Point mutations in a nanobody directed at an ATP-dependent DNA helicase

The target was an ATP-dependent DNA helicase from Protostomia, possibly a single domain of it.

Target sequence: MSVECRKSKKYYIDGVFDLCLKDEFAAFLLYEVLPGYYTFNKQNRSFQRRRRGTPVEGHPGIFHEHTLGRIYTIHPNNRECYHLRMLLNFVKGPTSFKTLKSMNGILYPTYQAACLALGLLEGDNHWSDTLIDARIK

Starting nanobody, numbered sequentially along the chain: QVQLVESGGALVQPGGSLRLSCAASGFTVSDHTMRWYRQAPGKEREWVAGMAGNSDITSYEDSVKGRFTISRDDARNTVYLQMNSLKPEDTAVYYCNVGLSGSYWGQGTQVTVSS

A model of the two together, with the target as the first chain:
């Protein structure tokens, strides 16, 4: 169900998960900013650190470029795809679809439940601001 | 306070086996991605293996696939690296790593593979 949202971009997203399992700097990054630090090789289906650009202070071997590589996103075709996309734009260093629904030792049954636990659902800023501040930090 | 303490490094002959341990405190290892790195003299630190939190998902550097296994014991809050069919090129200091609000490393444990 949720995995069907990503089929056209499977190799890219799996590449992000593999990168975050192996690269300690990627653990601090949101999905959307990874292309500024890494390039995706379609033949190897893997990311590697950029070798040119502005050196990142305090992180030897890390370079940054404002010219971003390809960014693939999930279309919100249904309720679960919408919430999966929301999690991808919030969770740093994602390592799998399962871990995107997991936090503080709890595996949530749906992406919506995980979003609720993180305080991402709501027009109510009181609710949202409180939970998001506690989680983001 | 977050702390990682590696142990189990030793001198072994080629073809031998060794099991490294990373005892963790200040956090629950099963909730976070745990990684092993190694650094040979005069070389950059390189990633060896990783294990995702809240799952059994693992990944390995190509040269160790099939020989090394990362695992964890939740009751002991400890991560392991089982190393089989050891080669001289596996000689290095091995480090345990976790990413939380920052990157945390242990002190390392020396593995030497020599005849």
């Amino acid at each position: 169900m949720s995995v069907e949202c990503r089929k056209s971009k499977k190799y890219y997203i799996d590449g992000v998960f593999d990168l975050c399992l192996k690269d300690e700097f990627a653990a601090f990054l949101l999905y959307e900013v990874l292309p500024g630090y890494y390039t995706f090789n379609k033949q190897n289906r893997s990311f590697q650190r950029r070798r040119r650009g502005t050196p990142v202070e305090g992180h030897p071997g890390i370079f940054h470029e404002h010219t971003l590589g390809r960014i693939y996103t999930i279309h919100p075709n249904n309720r679960e795809c919408y919430h999966l996309r929301m999690l991808l734009n919030f969770v740093k260093g994602p390592t799998s679809f399962k871990t995107l629904k997991s936090m503080n030792g709890i595996l949530y049954p749906t992406y919506q439940a995980a979003c609720l636990a993180l305080g991402l659902l709501e027009g109510d800023n009181h609710w949202s601001d409180t939970l998001i501040d506690a989680r983001i930090k | 306070q977050v702390q990682l303490v590696e142990s189990g490094g030793a001198l072994v002959q080629p073809g031998g086996s060794l099991r490294l341990s990373c005892a963790a405190s200040g956090f629950t290892v099963s909730d976070h991605t745990m990684r092993w790195y190694r650094q040979a003299p005069g070389k950059e630190r390189e990633w060896v293996a990783g294990m995702a939190g809240n799952s059994d998902i693992t990944s390995y550097e190509d040269s160790v696939k099939g020989r090394f296994t990362i695992s964890r014991d939740d009751a002991r809050n400890t991560v392991y690296l089982q190393m089989n069919s050891l080669k001289p090129e596996d000689t290095a200091v091995y480090y345990c790593n976790v990413g939380l609000s920052g990157s945390y490393w242990g002190q390392g444990t020396q593995v030497t593979v020599s005849s």

All structures and binding effects described here were computed, and none should be taken as an experimental measurement.

The first candidate carried G102K in CDR3, where the glycine only grazed target F28. The mutation was predicted to be beneficial, and it became the running best. The lysine had equally little contact with F28, so the contacts did not explain the gain.

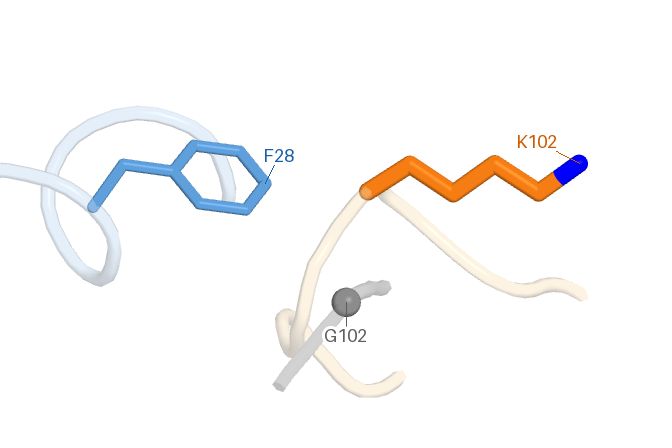
G102K beside target F28, with the old side chain in gray, the new one in orange and target residues in blue. Each close-up shows one of several predicted models, with close polar atoms joined by dashes; only those that persist from model to model count as bonds in the text.

N54V altered a CDR2 asparagine that lay against target S102 and M103 and hydrogen-bonded to the backbone of G105. The prediction marked this candidate as a far worse binder. It could not be placed reliably on the target. Valine has no polar side-chain group, so losing the hydrogen bond to this target loop was a plausible cause.

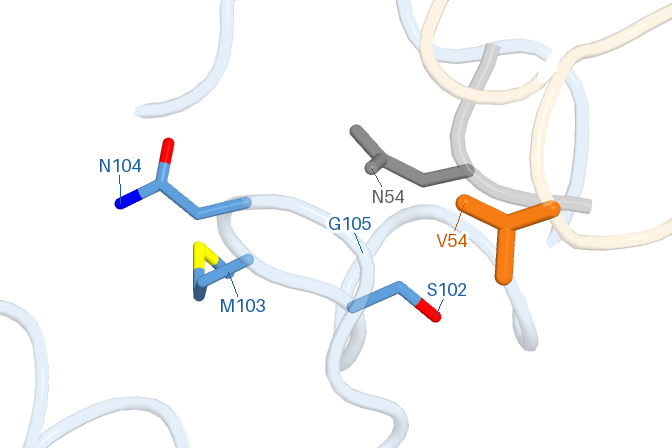
N54V with target S102, M103, N104 and G105.

Also in CDR2, A52N replaced an alanine resting on target T95. Modeling suggested that the binder lost affinity. No dependable bound arrangement emerged, perhaps because a site suited to a methyl group could not hold the larger amide.

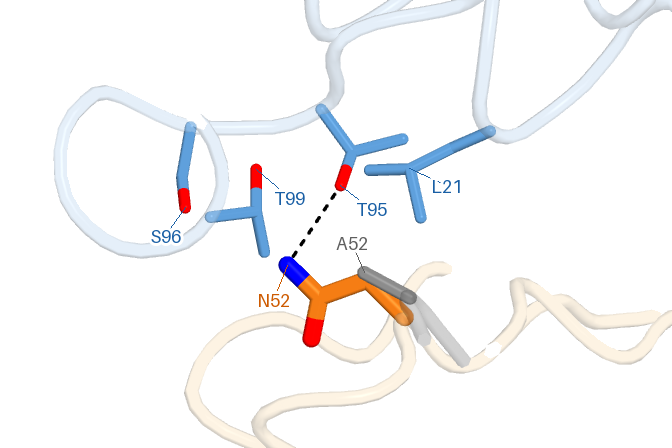
A52N with target L21, T95, S96 and T99.

G50I put a branched side chain on a CDR2 glycine that lay just within reach of target L21. The computed verdict was strongly detrimental, and the position of the binder became uncertain. Although isoleucine pairs well with leucine chemically, there was probably no room for it, since binder T33, W47 and S59 had already surrounded L21 in the starting design.

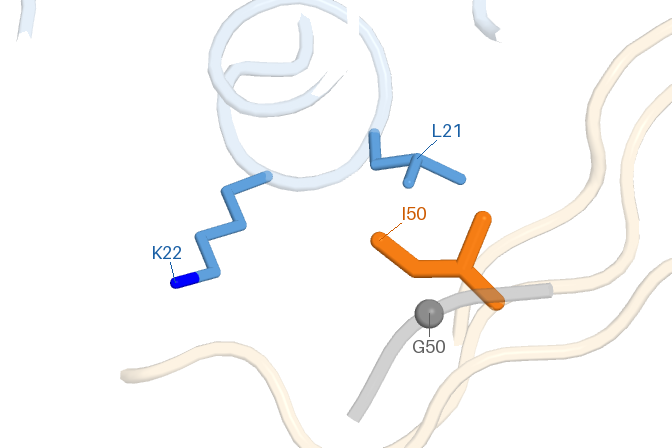
G50I with target L21 and K22.

In CDR1, D31H exchanged an aspartate that, in the running best, made only marginal contact with target N104 and G105. The candidate was predicted to be a better binder and became the running best, with G102K retained. The histidine lay against N104 and hydrogen-bonded to its backbone. A ring that offers both a flat surface and polar nitrogens probably suited this loop better than a short carboxylate did.

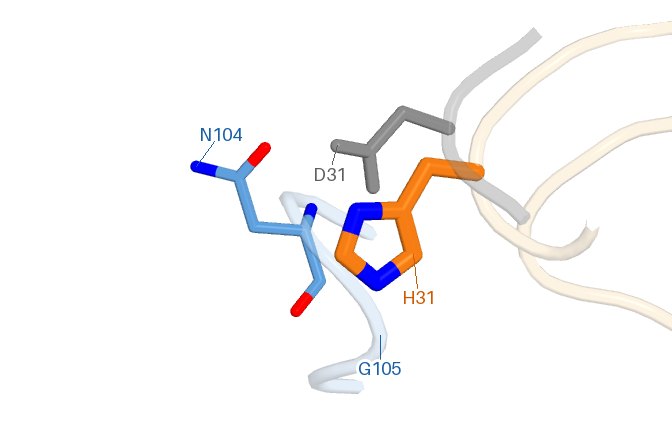
D31H with target N104 and G105.

S55E lengthened and charged a CDR2 serine that scarcely reached target T99. In the model, the binder lost affinity. The glutamate nevertheless formed a hydrogen bond to target S96 and lay against K98 and T99. These apparently favorable contacts did not account for the loss, though confining a long, flexible side chain may have cost more than they returned.

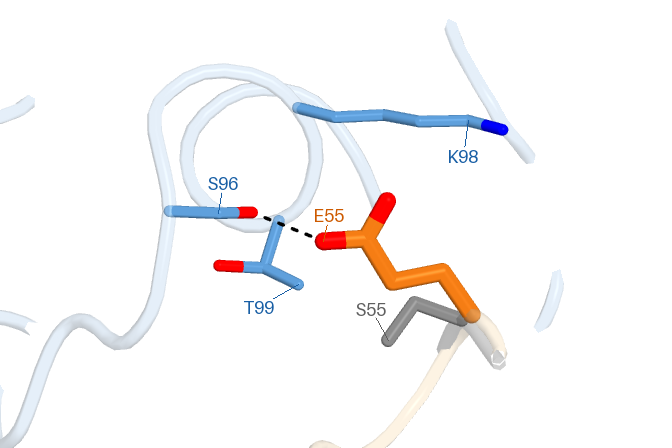
S55E with target S96, K98 and T99.

S55Q tested a neutral side chain of similar length in place of the same serine near target T99. Its predicted effect was severely detrimental. The glutamine found no lasting partner, binder A52 lost target T95, and binder N54 lost both its contact with target S102 and its hydrogen bond to G105. Together with the glutamate result, this suggested that side-chain length was a liability here, with or without charge.

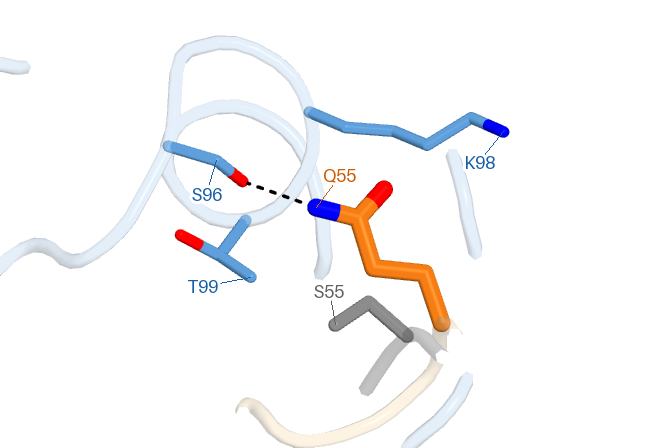
S55Q with target S96, K98 and T99.

G53F introduced an aromatic ring at a CDR2 glycine that only brushed target T99. The result was predicted to be a much poorer binder, and its placement on the target was unresolved. The ring may have crowded the target, or the loop may have needed a backbone conformation that glycine adopts most easily.

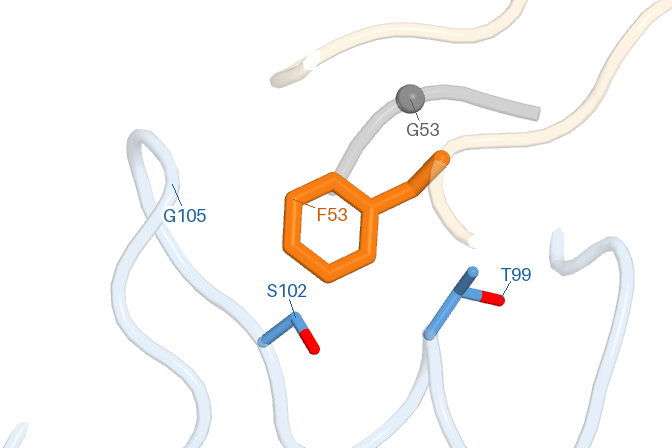
G53F with target T99, S102 and G105.

In CDR3, S103Y replaced a serine that sat against target F28. Modeling indicated a large loss of affinity and gave no trustworthy complex. Tyrosine can stack with phenylalanine, but the space beside this helical part of the target was probably too narrow for another ring.

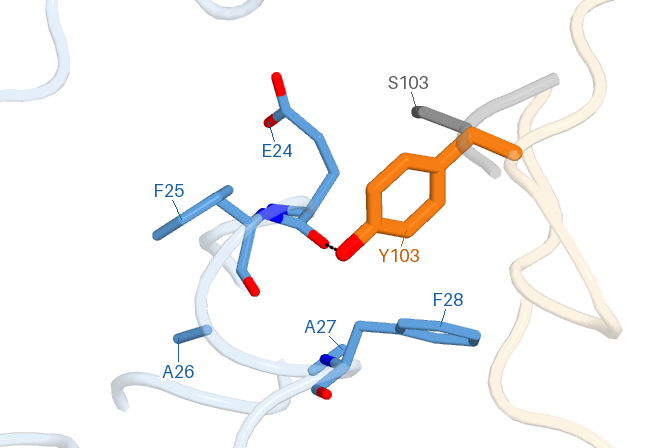
S103Y with target E24, F25, A26, A27 and F28.

G99S added a small polar side chain to a CDR3 glycine that made faint contact with target F28. The computed verdict was favorable, and the mutation joined G102K and D31H in the running best. The serine lay against F28 and hydrogen-bonded to the backbone of target E24. It appeared small enough to fill a gap without crowding, while its hydroxyl could satisfy a main-chain polar group.

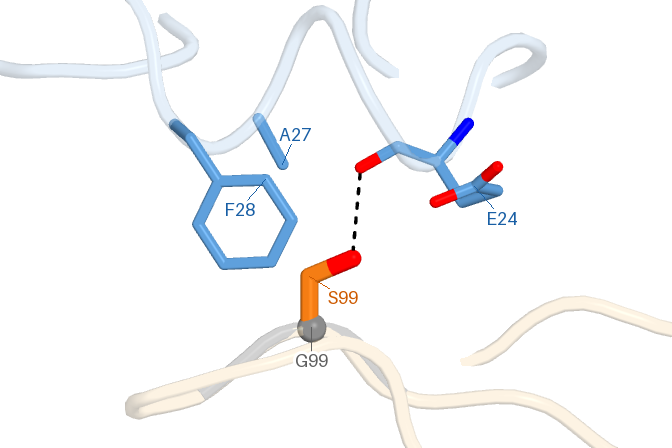
G99S with target E24, A27 and F28.

S55E was then tested on this updated background, where the serine still lay at the fringe of target T99. The candidate was again predicted to be a worse binder. The glutamate recovered its hydrogen bond to target S96 and its contacts with K98 and T99, but binder A52 lost its contact with T95. As with glutamine, the longer side chain may have disturbed the seating of CDR2.

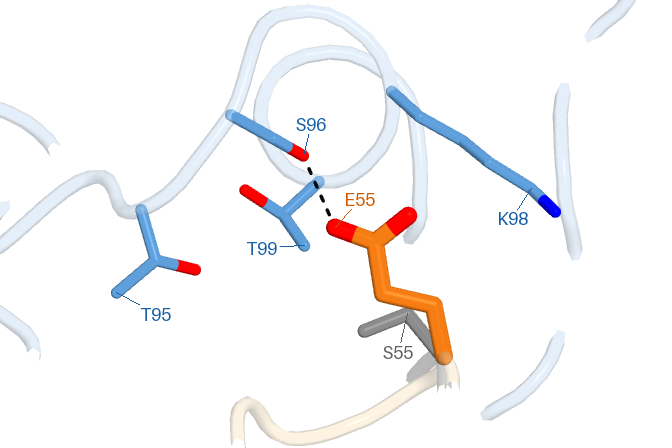
S55E with target T95, S96, K98 and T99.

R35I removed a CDR1 arginine that hydrogen-bonded to the backbone of target C20 and L21 and lay along K22 and E24. Modeled affinity fell sharply, and no reliable binding mode remained. Isoleucine has neither the reach nor the hydrogen-bond donors of arginine, so the mutation probably removed a central anchor. The positive charge may also have complemented the acidic E24.

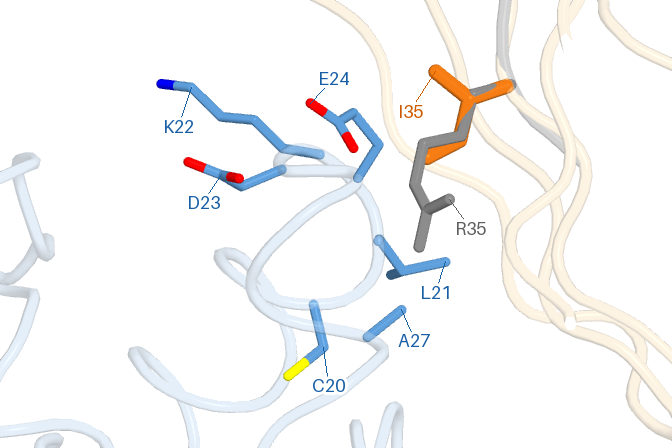
R35I, overlaid on the pose of the earlier design, with target C20, L21, K22, D23, E24 and A27.

S59Y enlarged a CDR2 serine in contact with target L21. The change was predicted to be highly detrimental. The tyrosine still touched L21, but binder R35 lost its contact with target K22, and binder A52 lost T95. The ring gained no new partner and may have pushed the surfaces out of register.

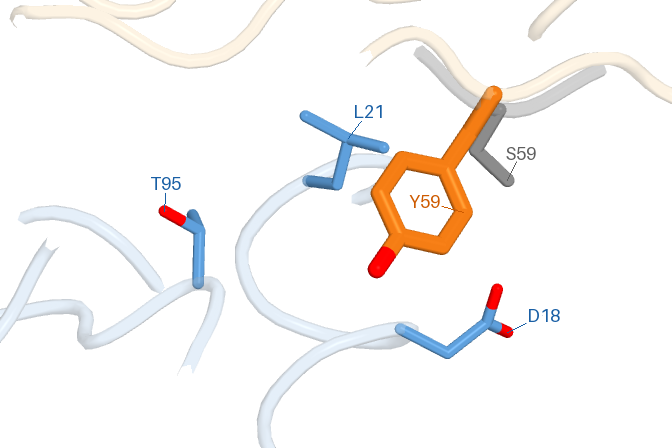
S59Y with target D18, L21 and T95.

S103H replaced the CDR3 serine that lay against target F28 and, in the running best, also hydrogen-bonded to E24. The prediction was of a far weaker binder. The histidine contacted both residues but lacked the hydrogen bond. Binder Y37 gained one to E24, while binder R35 lost its contact with target K22. As with tyrosine, a ring seemed too bulky for this position.

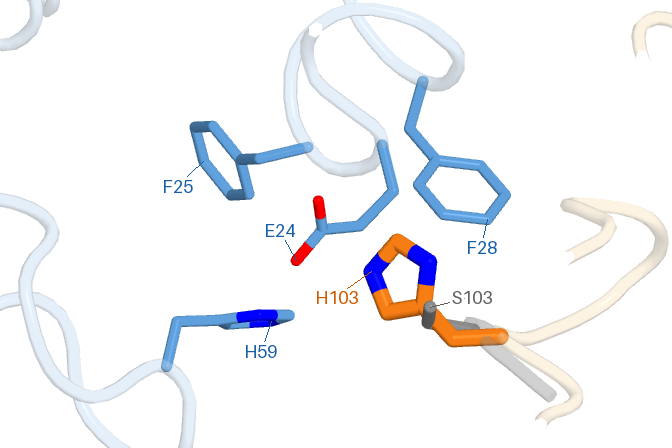
S103H with target E24, F25, F28 and H59.

A52V added bulk to the CDR2 alanine that rested on target T95. Modeling suggested a large drop in affinity. The valine kept T95 and reached target L21, and binder H31 gained contact with G105, but binder R35 lost K22. Since both polar asparagine and nonpolar valine fared worse than alanine, size was the likelier constraint.

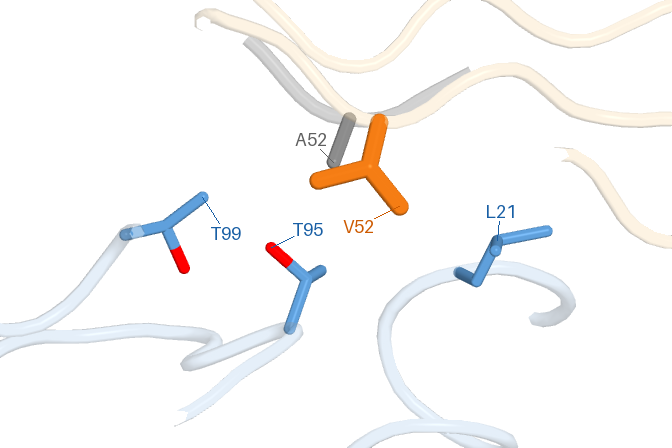
A52V with target L21, T95 and T99.

The best design overall combined D31H/G99S/G102K. It was predicted to bind far better than the starting nanobody, and its interface was modeled with confidence.

Final sequence: QVQLVESGGALVQPGGSLRLSCAASGFTVSHHTMRWYRQAPGKEREWVAGMAGNSDITSYEDSVKGRFTISRDDARNTVYLQMNSLKPEDTAVYYCNVSLSKSYWGQGTQVTVSS

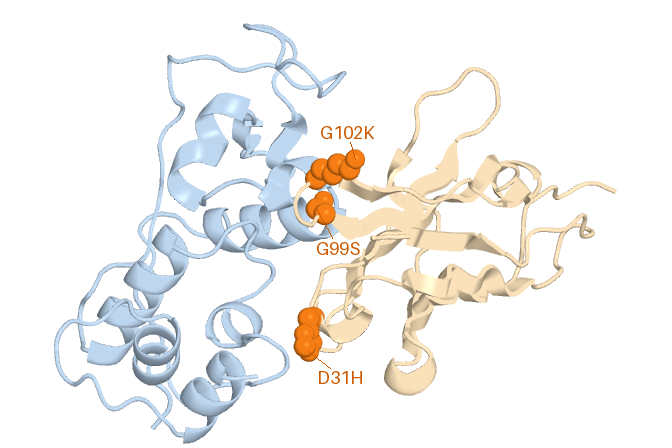
The final complex, with the target in pale blue, the binder in pale orange and the side chains that differ from the start as orange spheres.

Overall, the predictions favored a binder that hydrogen-bonded to the target backbone between C20 and E24. Binder R35, Y37, W47 and S99 supplied these bonds, while T33 and S59 lay against target L21 and W105 against E24. Of the framework residues Y37, W47 and W105, none was mutated, so their importance was inferred from contacts alone. Position 35 favored a long hydrogen-bond donor, and positions 99 and 103 favored small hydroxyl side chains beside target E24 and F28. Lysine was preferred to glycine at binder position 102, for reasons that remained unclear.

Against the target loop from S102 to G105, the predictions favored asparagine at binder position 54 and histidine at 31, although the histidine kept only its packing against N104 in the final model. Elsewhere in CDR2 they favored the small residues G50, A52, G53, S55 and S59. The changes to avoid were added bulk at those positions, rings at binder position 103, and hydrophobic replacements for R35 or N54. New local contacts were no guarantee of better predicted binding, particularly when established contacts were lost elsewhere.